Designing an antibody against a PLAT domain surface

How does an antibody grip a surface where acids and bases lie side by side, mixed with threonines and a few hydrophobic side chains? A charge that suits one neighbour may repel the next, and any polar group that gets buried needs a partner to replace its water. That is the problem posed by our target, a PLAT domain-containing protein, at a site made mostly of β-strands. The structures and binding effects described here all come from computation, and none has been observed in an experiment.

The target sequence: VLVPVKYEVIVVTGSQKGSGTDANVHITIFGVNGDSGKRRLKQKFRNLFERGSTDRFYLEILELGELKKVWIEHDSSGISPGWLVERVEITNSATGITTNFPCGKWLDKNKGDQLTWRELFPRS

The starting antibody Fv: VH: QVQLVQSGAEVKKPGASVKVSCKAFGYTFTNYHIHWVRQAPGQGLEWVGWIATEEDFANYAQKFQGRVTMTRDTSISTAYMELSRLRSDDTAVYYCARETLYRYSRNVLEYWGQGTMVTVSS VL: DIQMTQSPSSVSASVGDRVTIACRASQSVGNYFNWYQQRPGKAPQLLIYAASYLQSGVPSRFSGSGSGTDFTLTINSLQPEDFATYYCQQRLRYPWTFGGGTKLEIK

In silico complex, binder last:
Amino acid sequence: VLVPVKYEVIVVTGSQKGSGTDANVHITIFGVNGDSGKRRLKQKFRNLFERGSTDRFYLEILELGELKKVWIEHDSSGISPGWLVERVEITNSATGITTNFPCGKWLDKNKGDQLTWRELFPRS
Amino acid sequence: QVQLVQSGAEVKKPGASVKVSCKAFGYTFTNYHIHWVRQAPGQGLEWVGWIATEEDFANYAQKFQGRVTMTRDTSISTAYMELSRLRSDDTAVYYCARETLYRYSRNVLEYWGQGTMVTVSS
Amino acid sequence: DIQMTQSPSSVSASVGDRVTIACRASQSVGNYFNWYQQRPGKAPQLLIYAASYLQSGVPSRFSGSGSGTDFTLTINSLQPEDFATYYCQQRLRYPWTFGGGTKLEIK
């Protein structure tokens, strides 16, 4: 029986000038038991995804089992939409199991490979 | 300056309950979890669990499931740990500690309260 | 539960010595691993996080190494204030567990 679990999602934005984003950010989390669907990363009363920030979110998702990958993306909205993502870290709050997803790449239509999404894999 | 101040020592009989408080100063209370760790006299450290402060959500070590309840009151920046059905082997110093989020790793216990001695004796 | 085994349980050393404390996890914890220092009568203090990063204010004579299952804390040029008990800790999964401690006595 799968039960809802609060997954703690930590997103680390780069510290270089211009790393933060004003765009709407979404994540999809994939595990051996299924995926989260597309989830907005938003919090009331907070400036999110600023240069050098570490932002924490709780997502309630049916137990995913071992995490396989994440899809992190933004919609290029807002004034400064480009975003340097250092990493995503996800913890199953029921088990405490923590999985790290390094990135180190821009999500920016005007930089590098010009993608506004990344498929990230666990690093052991 | 970040500071965690705990309630005073308690002496209890077996079967009773104890509630330890942990008042936070010098930071935004709702941004960080509060963990509880205990240490029996002359022994090592044992993690009891944590409570989120922004929402009423806690996680406990299996050993304490059913006997521990962690709560918080955000209006006074205070976390609580209540342990029920006390036994002599619950005698310990109980610490609260605040997590810290680092760029390379998170969920370290950076700031600790002074500890609260709980003695359970017949 | 992930068991954390520290060795030695105690060590006596002189000021200026190099001391090495080992910690072994019963299964891989990657770098989800911390060291704490506890001086007598005081709360523990974070010393090293993510296996090898020194907490702010920790002297450079302290260093941590290792990953996976085998971790080492090293104190170069031991000082009188380093008299304390040292605990390793994993944070990969719940329950978070600590090693049994290593008591460092300075002679």
């Amino acid at each position: 029986v799968l039960v809802p679990v609060k997954y703690e999602v930590i997103v680390v934005t780069g510290s270089q000038k211009g790393s933060g984003t004003d765009a709407n950010v979404h994540i999809t989390i994939f595990g051996v038991n299924g995926d989260s669907g597309k989830r907005r990363l938003k919090q009331k009363f907070r400036n999110l995804f600023e240069r050098g920030s570490t932002d924490r979110f709780y997502l309630e998702i049916l137990e995913l089992g071992e995490l396989k990958k994440v899809w992190i993306e933004h919609d290029s909205s807002g004034i400064s939409p480009g975003w340097l993502v250092e990493r995503v870290e996800i913890t199953n709050s029921a088990t405490g199991i923590t999985t790290n997803f390094p990135c180190g790449k821009w999500l920016d239509k005007n930089k590098g490979d010009q993608l506004t999404w990344r498929e990230l894999f666990p690093r052991s | 300056q970040v500071q965690l101040v705990q309630s005073g020592a308690e002496v209890k009989k077996p079967g009773a309950s104890v509630k330890v408080s942990c008042k936070a100063f010098g930071y935004t209370f709702t941004n960080y979890h509060i963990h509880w760790v205990r240490q029996a006299p002359g022994q090592g450290l044992e993690w009891v669990g944590w409570i989120a402060t922004e929402e009423d959500f806690a996680n406990y070590a299996q050993k304490f499931q059913g006997r521990v309840t962690m709560t918080r009151d955000t209006s006074i920046s205070t976390a609580y740990m209540e342990l029920s059905r006390l036994r002599s082997d619950d005698t310990a110093v109980y610490y609260c500690a605040r997590e810290t989020l680092y760029r390379y790793s998170r969920n370290v216990l950076e700031y600790w309260g002074q500890g609260t001695m709980v003695t359970v004796s017949s | 539960d992930i068991q954390m085994t520290q060795s030695p349980s105690s060590v006596s050393a002189s000021v200026g010595d190099r001391v090495t404390i080992a910690c072994r996890a019963s299964q891989s914890v990657g770098n989800y691993f911390n060291w704490y220092q506890q001086r007598p009568g005081k709360a523990p203090q974070l010393l090293i996080y993510a296996a090898s990063y020194l907490q702010s204010g920790v002297p450079s004579r302290f260093s941590g190494s290792g990953s996976g299952t085998d971790f080492t804390l090293t104190i170069n040029s031991l000082q009188p204030e380093d008299f304390a008990t040292y605990y390793c800790q994993q944070r990969l999964r719940y329950p978070w567990t600590f090693g049994g401690g290593t008591k460092l006595e300075i002679k």

Residues are numbered sequentially along each chain, not by an antibody convention. We will go through a ranked series of candidates, each made from the current lead and compared with it, beginning with the starting Fv in that role.

(1) The light-chain mutations R91D and L92V together are predicted to weaken binding. In the current lead, light-chain Arg91 only grazes target Glu89 and Thr98, while light-chain Leu92 shares a backbone hydrogen bond with that threonine. The candidate cannot be placed reliably on the target, so its contacts are unknown. An acid near target Glu89 may be unwelcome, but we cannot separate the two mutations, and we keep neither.

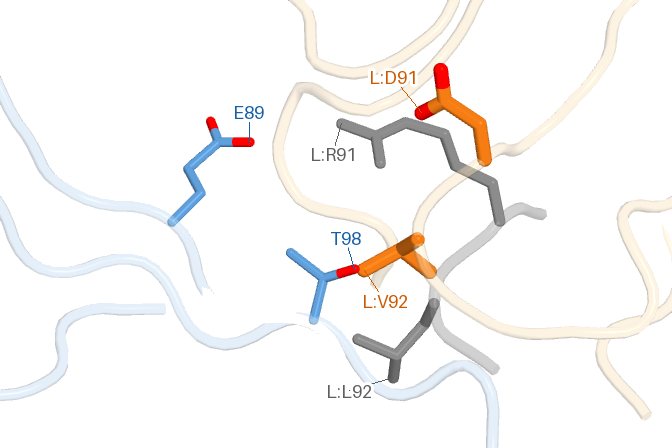
Light-chain R91D and L92V beside target Glu89 and Thr98, with old side chains in gray, new ones in orange and target residues in blue. Each close-up shows one of several predicted models, with close polar atoms joined by dashes; the discussion ignores those that don't recur across predictions.

(2) With heavy-chain H33Q, predicted affinity rises. The histidine rests against target Arg56 and hydrogen-bonds to target Tyr58. Glutamine does the same and adds a hydrogen bond to target Glu8, while heavy-chain Ala52 settles against the tyrosine. A flexible, neutral amide that both donates and accepts hydrogen bonds seems well matched to this patch of mixed charge. This candidate becomes the current lead.

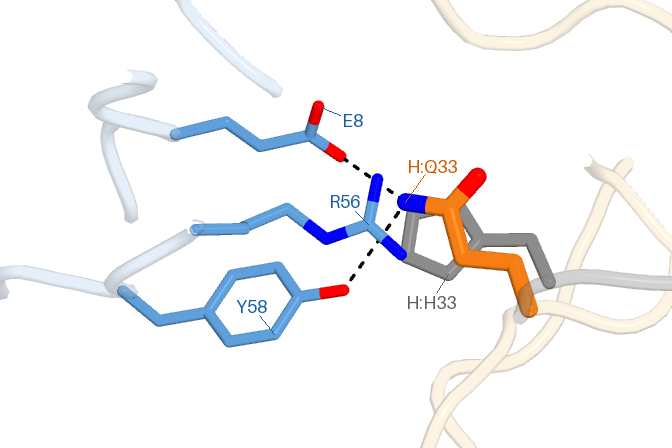
Heavy-chain H33Q with target Glu8, Arg56 and Tyr58.

(3) Heavy-chain N31D leaves predicted affinity about where it was. A hydrogen bond to target Arg46 becomes a salt bridge, which sounds like a gain. However, a carboxylate costs more to pull away from water than an amide does, and that may cancel the attraction. The current lead keeps its asparagine.

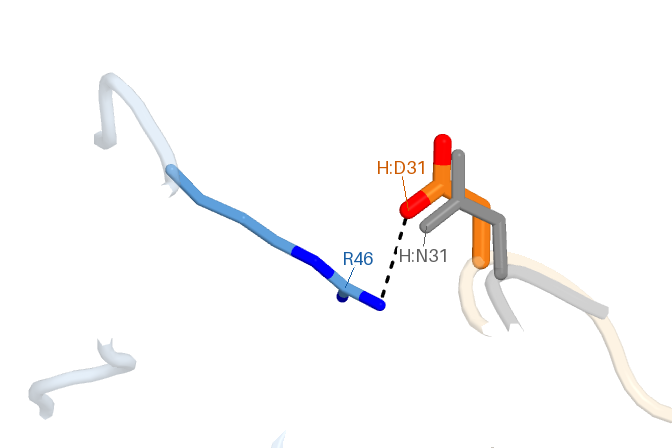
Heavy-chain N31D next to target Arg46.

(4) Light-chain R93Q is predicted to be harmless, though no help. Arginine and glutamine both lie against target Ile97, so the contact probably uses the carbon stem they have in common and has little need of the charge. We do not carry the mutation forward.

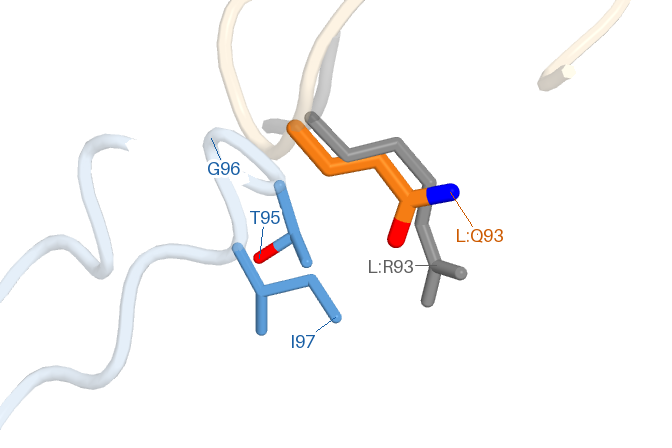
Light-chain R93Q alongside target Thr95, Gly96 and Ile97.

(5) Heavy-chain R106P, in CDR-H3, is predicted to strengthen binding greatly. The arginine looks well connected, with salt bridges to target Glu8 and Glu89 and hydrogen bonds to target Thr91 and Thr98, but it also sits near the positive charge of target Arg56. Proline gives up all of this and keeps only the close fit against target Ile10 and Glu89. Meanwhile, heavy-chain Asn107 gains a hydrogen bond to target Glu8, heavy-chain Arg103 meets target Val12, and the backbone of heavy-chain Asn31 bonds to target Arg56. Plausibly, proline relieves repulsion and steadies the loop in a shape that lets other residues fit. We take this as the current lead.

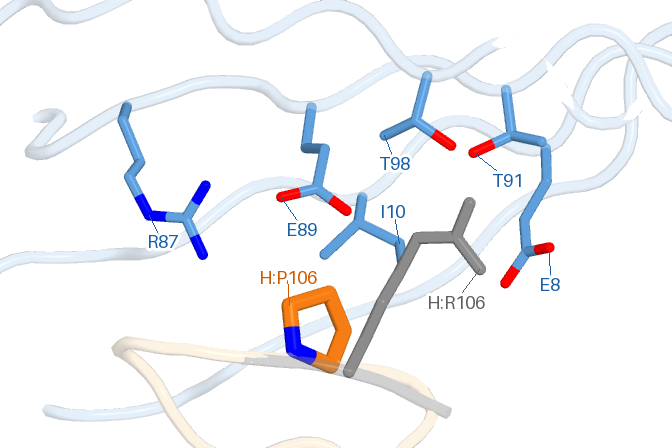
Heavy-chain R106P among target Glu8, Ile10, Arg87, Glu89, Thr91 and Thr98.

(6) Heavy-chain N31D, now on the proline background, is again predicted to be neutral. Aspartate forms the salt bridge with target Arg46, while the backbone hydrogen bond to target Arg56 drops out. Pairing charges here brings no evident benefit, and the current lead stands.

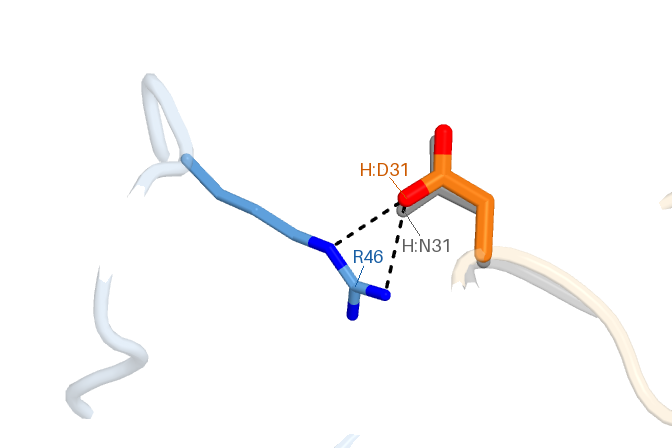
Heavy-chain N31D and target Arg46.

(7) Combine heavy-chain N31R with light-chain L92K, and the antibody is predicted to bind better. Heavy-chain Arg31 keeps the backbone hydrogen bond to target Arg56 and lies against target Arg46 despite their like charges, as arginines sometimes do. Light-chain Lys92 retains the backbone pairing with target Thr98 and adds a hydrogen bond from its side chain to that residue's backbone. Either mutation could account for the gain, and both enter the current lead.

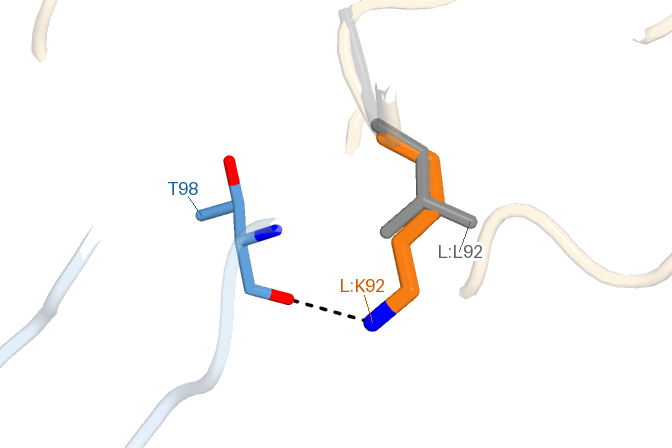
Light-chain L92K beside target Thr98.

(8) With heavy-chain R103T, predicted affinity falls. Threonine still touches target Val12 and keeps the backbone hydrogen bond to target Arg87. What disappears is the salt bridge with target Glu86, along with hydrogen bonds to the backbone of target Thr13 and Gly52. This spot appears to need arginine's reach and its charged tip, so arginine stays.

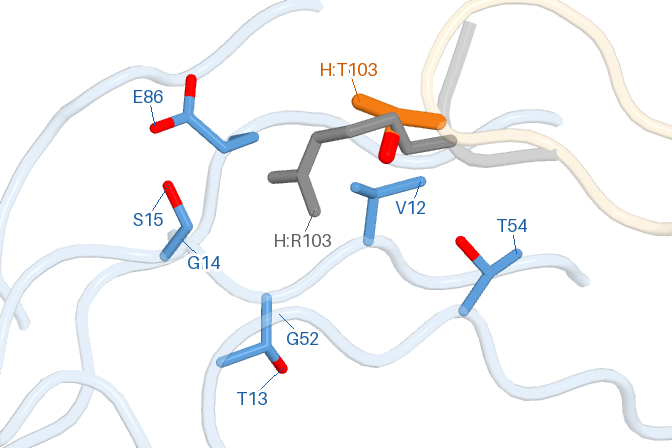
Heavy-chain R103T with target Val12, Thr13, Gly52, Glu86 and their neighbours.

(9) Light-chain R93Q, this time next to the new lysine, makes no appreciable difference to predicted binding. Contact with target Ile97 persists as before, which supports the idea that charge matters little here. The current lead is unchanged.

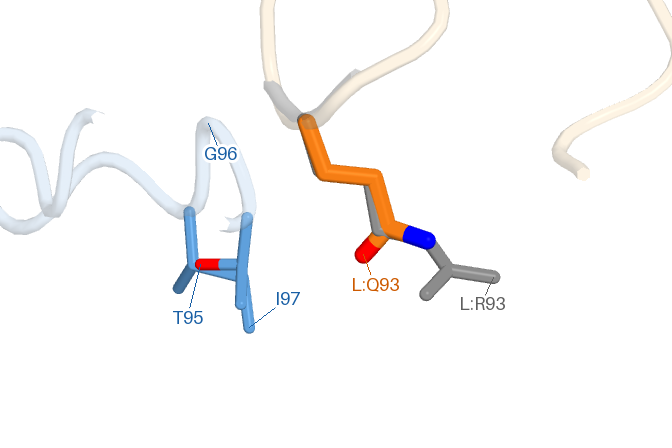
Light-chain R93Q near target Thr95, Gly96 and Ile97.

(10) The pairing of heavy-chain L101N and light-chain Y94S is predicted to be very harmful. In the current lead, the leucine leans on target Thr54 and Arg56, and the tyrosine covers target Ser93, Thr95 and Gly96, pairing with Thr95 backbone to backbone. No dependable bound structure emerges for the candidate. Smaller, polar side chains probably sacrifice surface contact, though we cannot divide the blame. Both mutations are set aside.

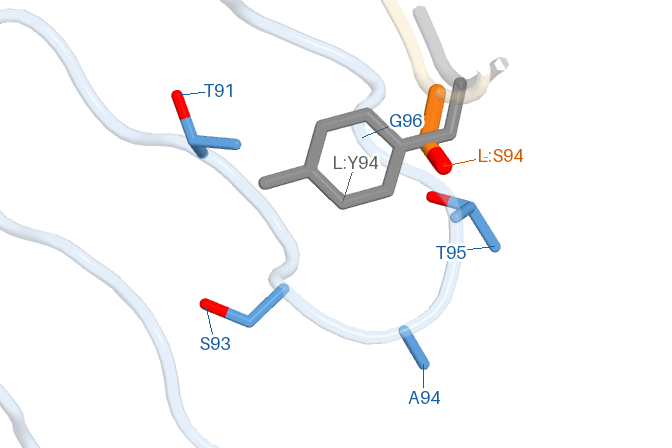
Light-chain Y94S, laid onto the earlier design's pose, with target Thr91 and Ser93 through Gly96.

(11) Light-chain Y94L alone makes predicted affinity fall sharply. Leucine preserves the backbone bond to target Thr95 and still touches that residue and Gly96, but it no longer reaches target Ser93. Heavy-chain Asn59 shifts from resting on that serine to bonding with its backbone, and light-chain Tyr32 trades a hydrogen bond to the backbone of target Asn100 for one to target Glu89. Hydrophobicity alone seems insufficient, and the broad tyrosine side chain may help seat the antibody on this target loop. We keep tyrosine.

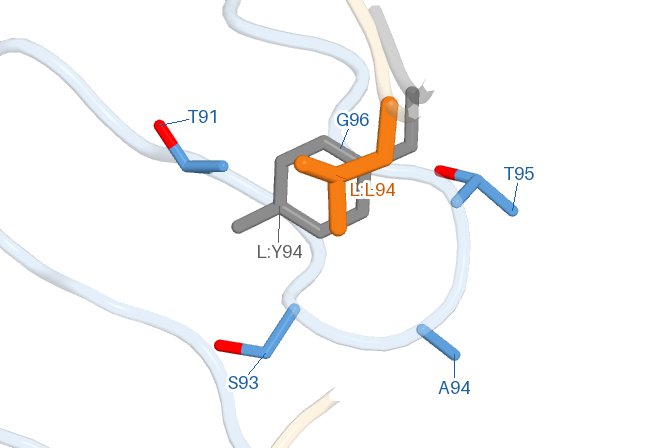
Light-chain Y94L with target Thr91, Ser93, Ala94, Thr95 and Gly96.

(12) The candidate carrying heavy-chain Y102T and light-chain K92V is predicted to bind worse. Heavy-chain position 102 only brushes target Thr54 and Arg87 with either side chain. Light-chain Val92 keeps the backbone pairing with target Thr98 but lacks lysine's additional hydrogen bond. That loss is a plausible cause, although valine is never tested alone and the tyrosine might support its own loop. Neither mutation is retained.

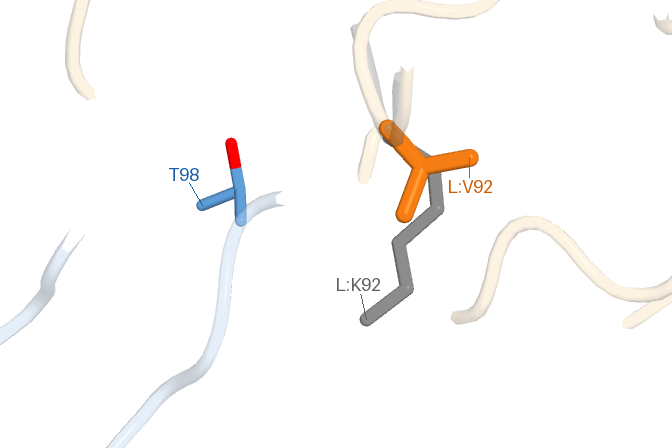
Light-chain K92V next to target Thr98.

(13) Heavy-chain E55D is predicted to weaken binding severely. Both acids form a salt bridge with target Lys6, so the contacts do not explain the drop. Being one methylene shorter could strain the geometry, but that is conjecture. Glutamate remains.

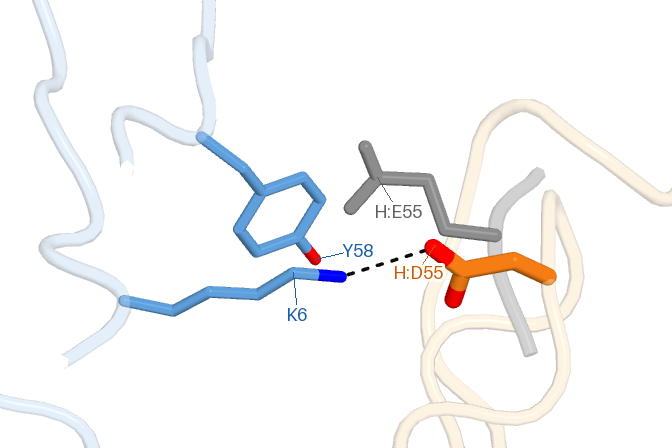
Heavy-chain E55D with target Lys6 and Tyr58.

(14) Heavy-chain Y32M is predicted to be harmless, with no gain. Either residue makes only glancing contact with target Arg56, which suggests that this side chain contributes little to the interface. We stay with the current lead.

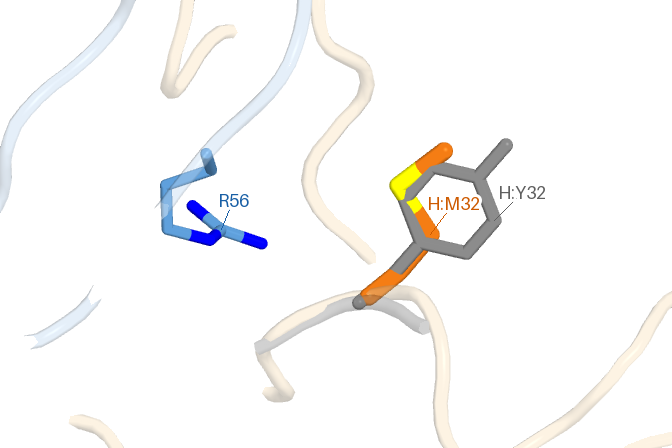
Heavy-chain Y32M near target Arg56.

(15) Heavy-chain Q33D is predicted to be harmful. Aspartate keeps the hydrogen bond to target Tyr58 and gains a salt bridge with target Arg56, but it puts a negative charge beside target Glu8, where glutamine offered a hydrogen bond. Among other shifts, heavy-chain Ala52 leaves target Tyr58, and light-chain Tyr32 loses its bond to target Asn100. Repulsion and rearrangement seem to outweigh the new attraction, and glutamine stays.

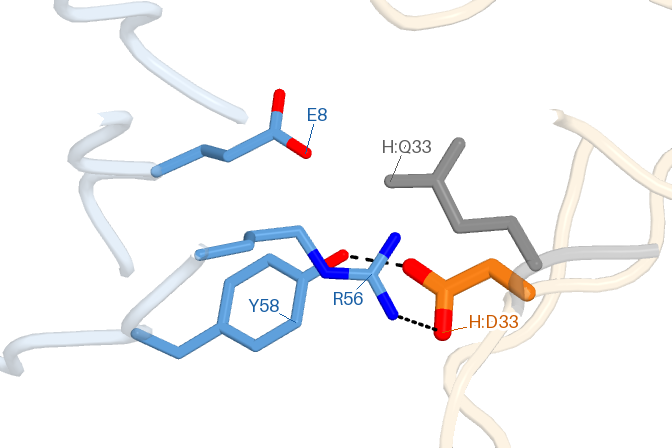
Heavy-chain Q33D among target Glu8, Arg56 and Tyr58.

The best design overall is candidate 7, which carries heavy-chain N31R, H33Q and R106P with light-chain L92K. It is predicted to bind far better than the start, and its interface is modelled with confidence.

Its sequence: VH: QVQLVQSGAEVKKPGASVKVSCKAFGYTFTRYQIHWVRQAPGQGLEWVGWIATEEDFANYAQKFQGRVTMTRDTSISTAYMELSRLRSDDTAVYYCARETLYRYSPNVLEYWGQGTMVTVSS VL: DIQMTQSPSSVSASVGDRVTIACRASQSVGNYFNWYQQRPGKAPQLLIYAASYLQSGVPSRFSGSGSGTDFTLTINSLQPEDFATYYCQQRKRYPWTFGGGTKLEIK

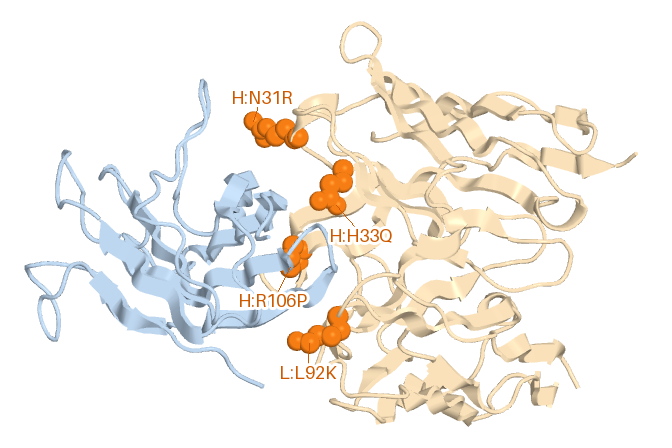
The whole final complex, with the target in pale blue, the antibody in pale orange and the side chains that differ from the start as orange spheres.

So what does this target want? Around the mixed charges of target Glu8, Arg56 and Glu89, the predictions favor neutral residues at two heavy-chain positions: a hydrogen-bonding glutamine at 33 and a compact proline at 106. Elsewhere they favor long, charged side chains, namely heavy-chain Glu55 for target Lys6 and heavy-chain Arg103 for target Glu86 and nearby backbone. Heavy-chain Glu99 also pairs with target Arg56, though it is never varied.

Along the target stretch from Ser93 to Thr98, the predictions favor light-chain Tyr94, set in a loop that pairs with the target's backbone. Light-chain Arg91 and Lys92 and heavy-chain Arg31, Leu101 and Tyr102 are reasonable to keep, with support only from paired mutations. Heavy-chain 32 and light-chain 93 tolerate the replacements tried.

The predictions argue against shortening heavy-chain Glu55 or Arg103, removing the ring of light-chain Tyr94, or seeking a salt bridge that also brings a like charge close, as heavy-chain Asp33 and Arg106 do.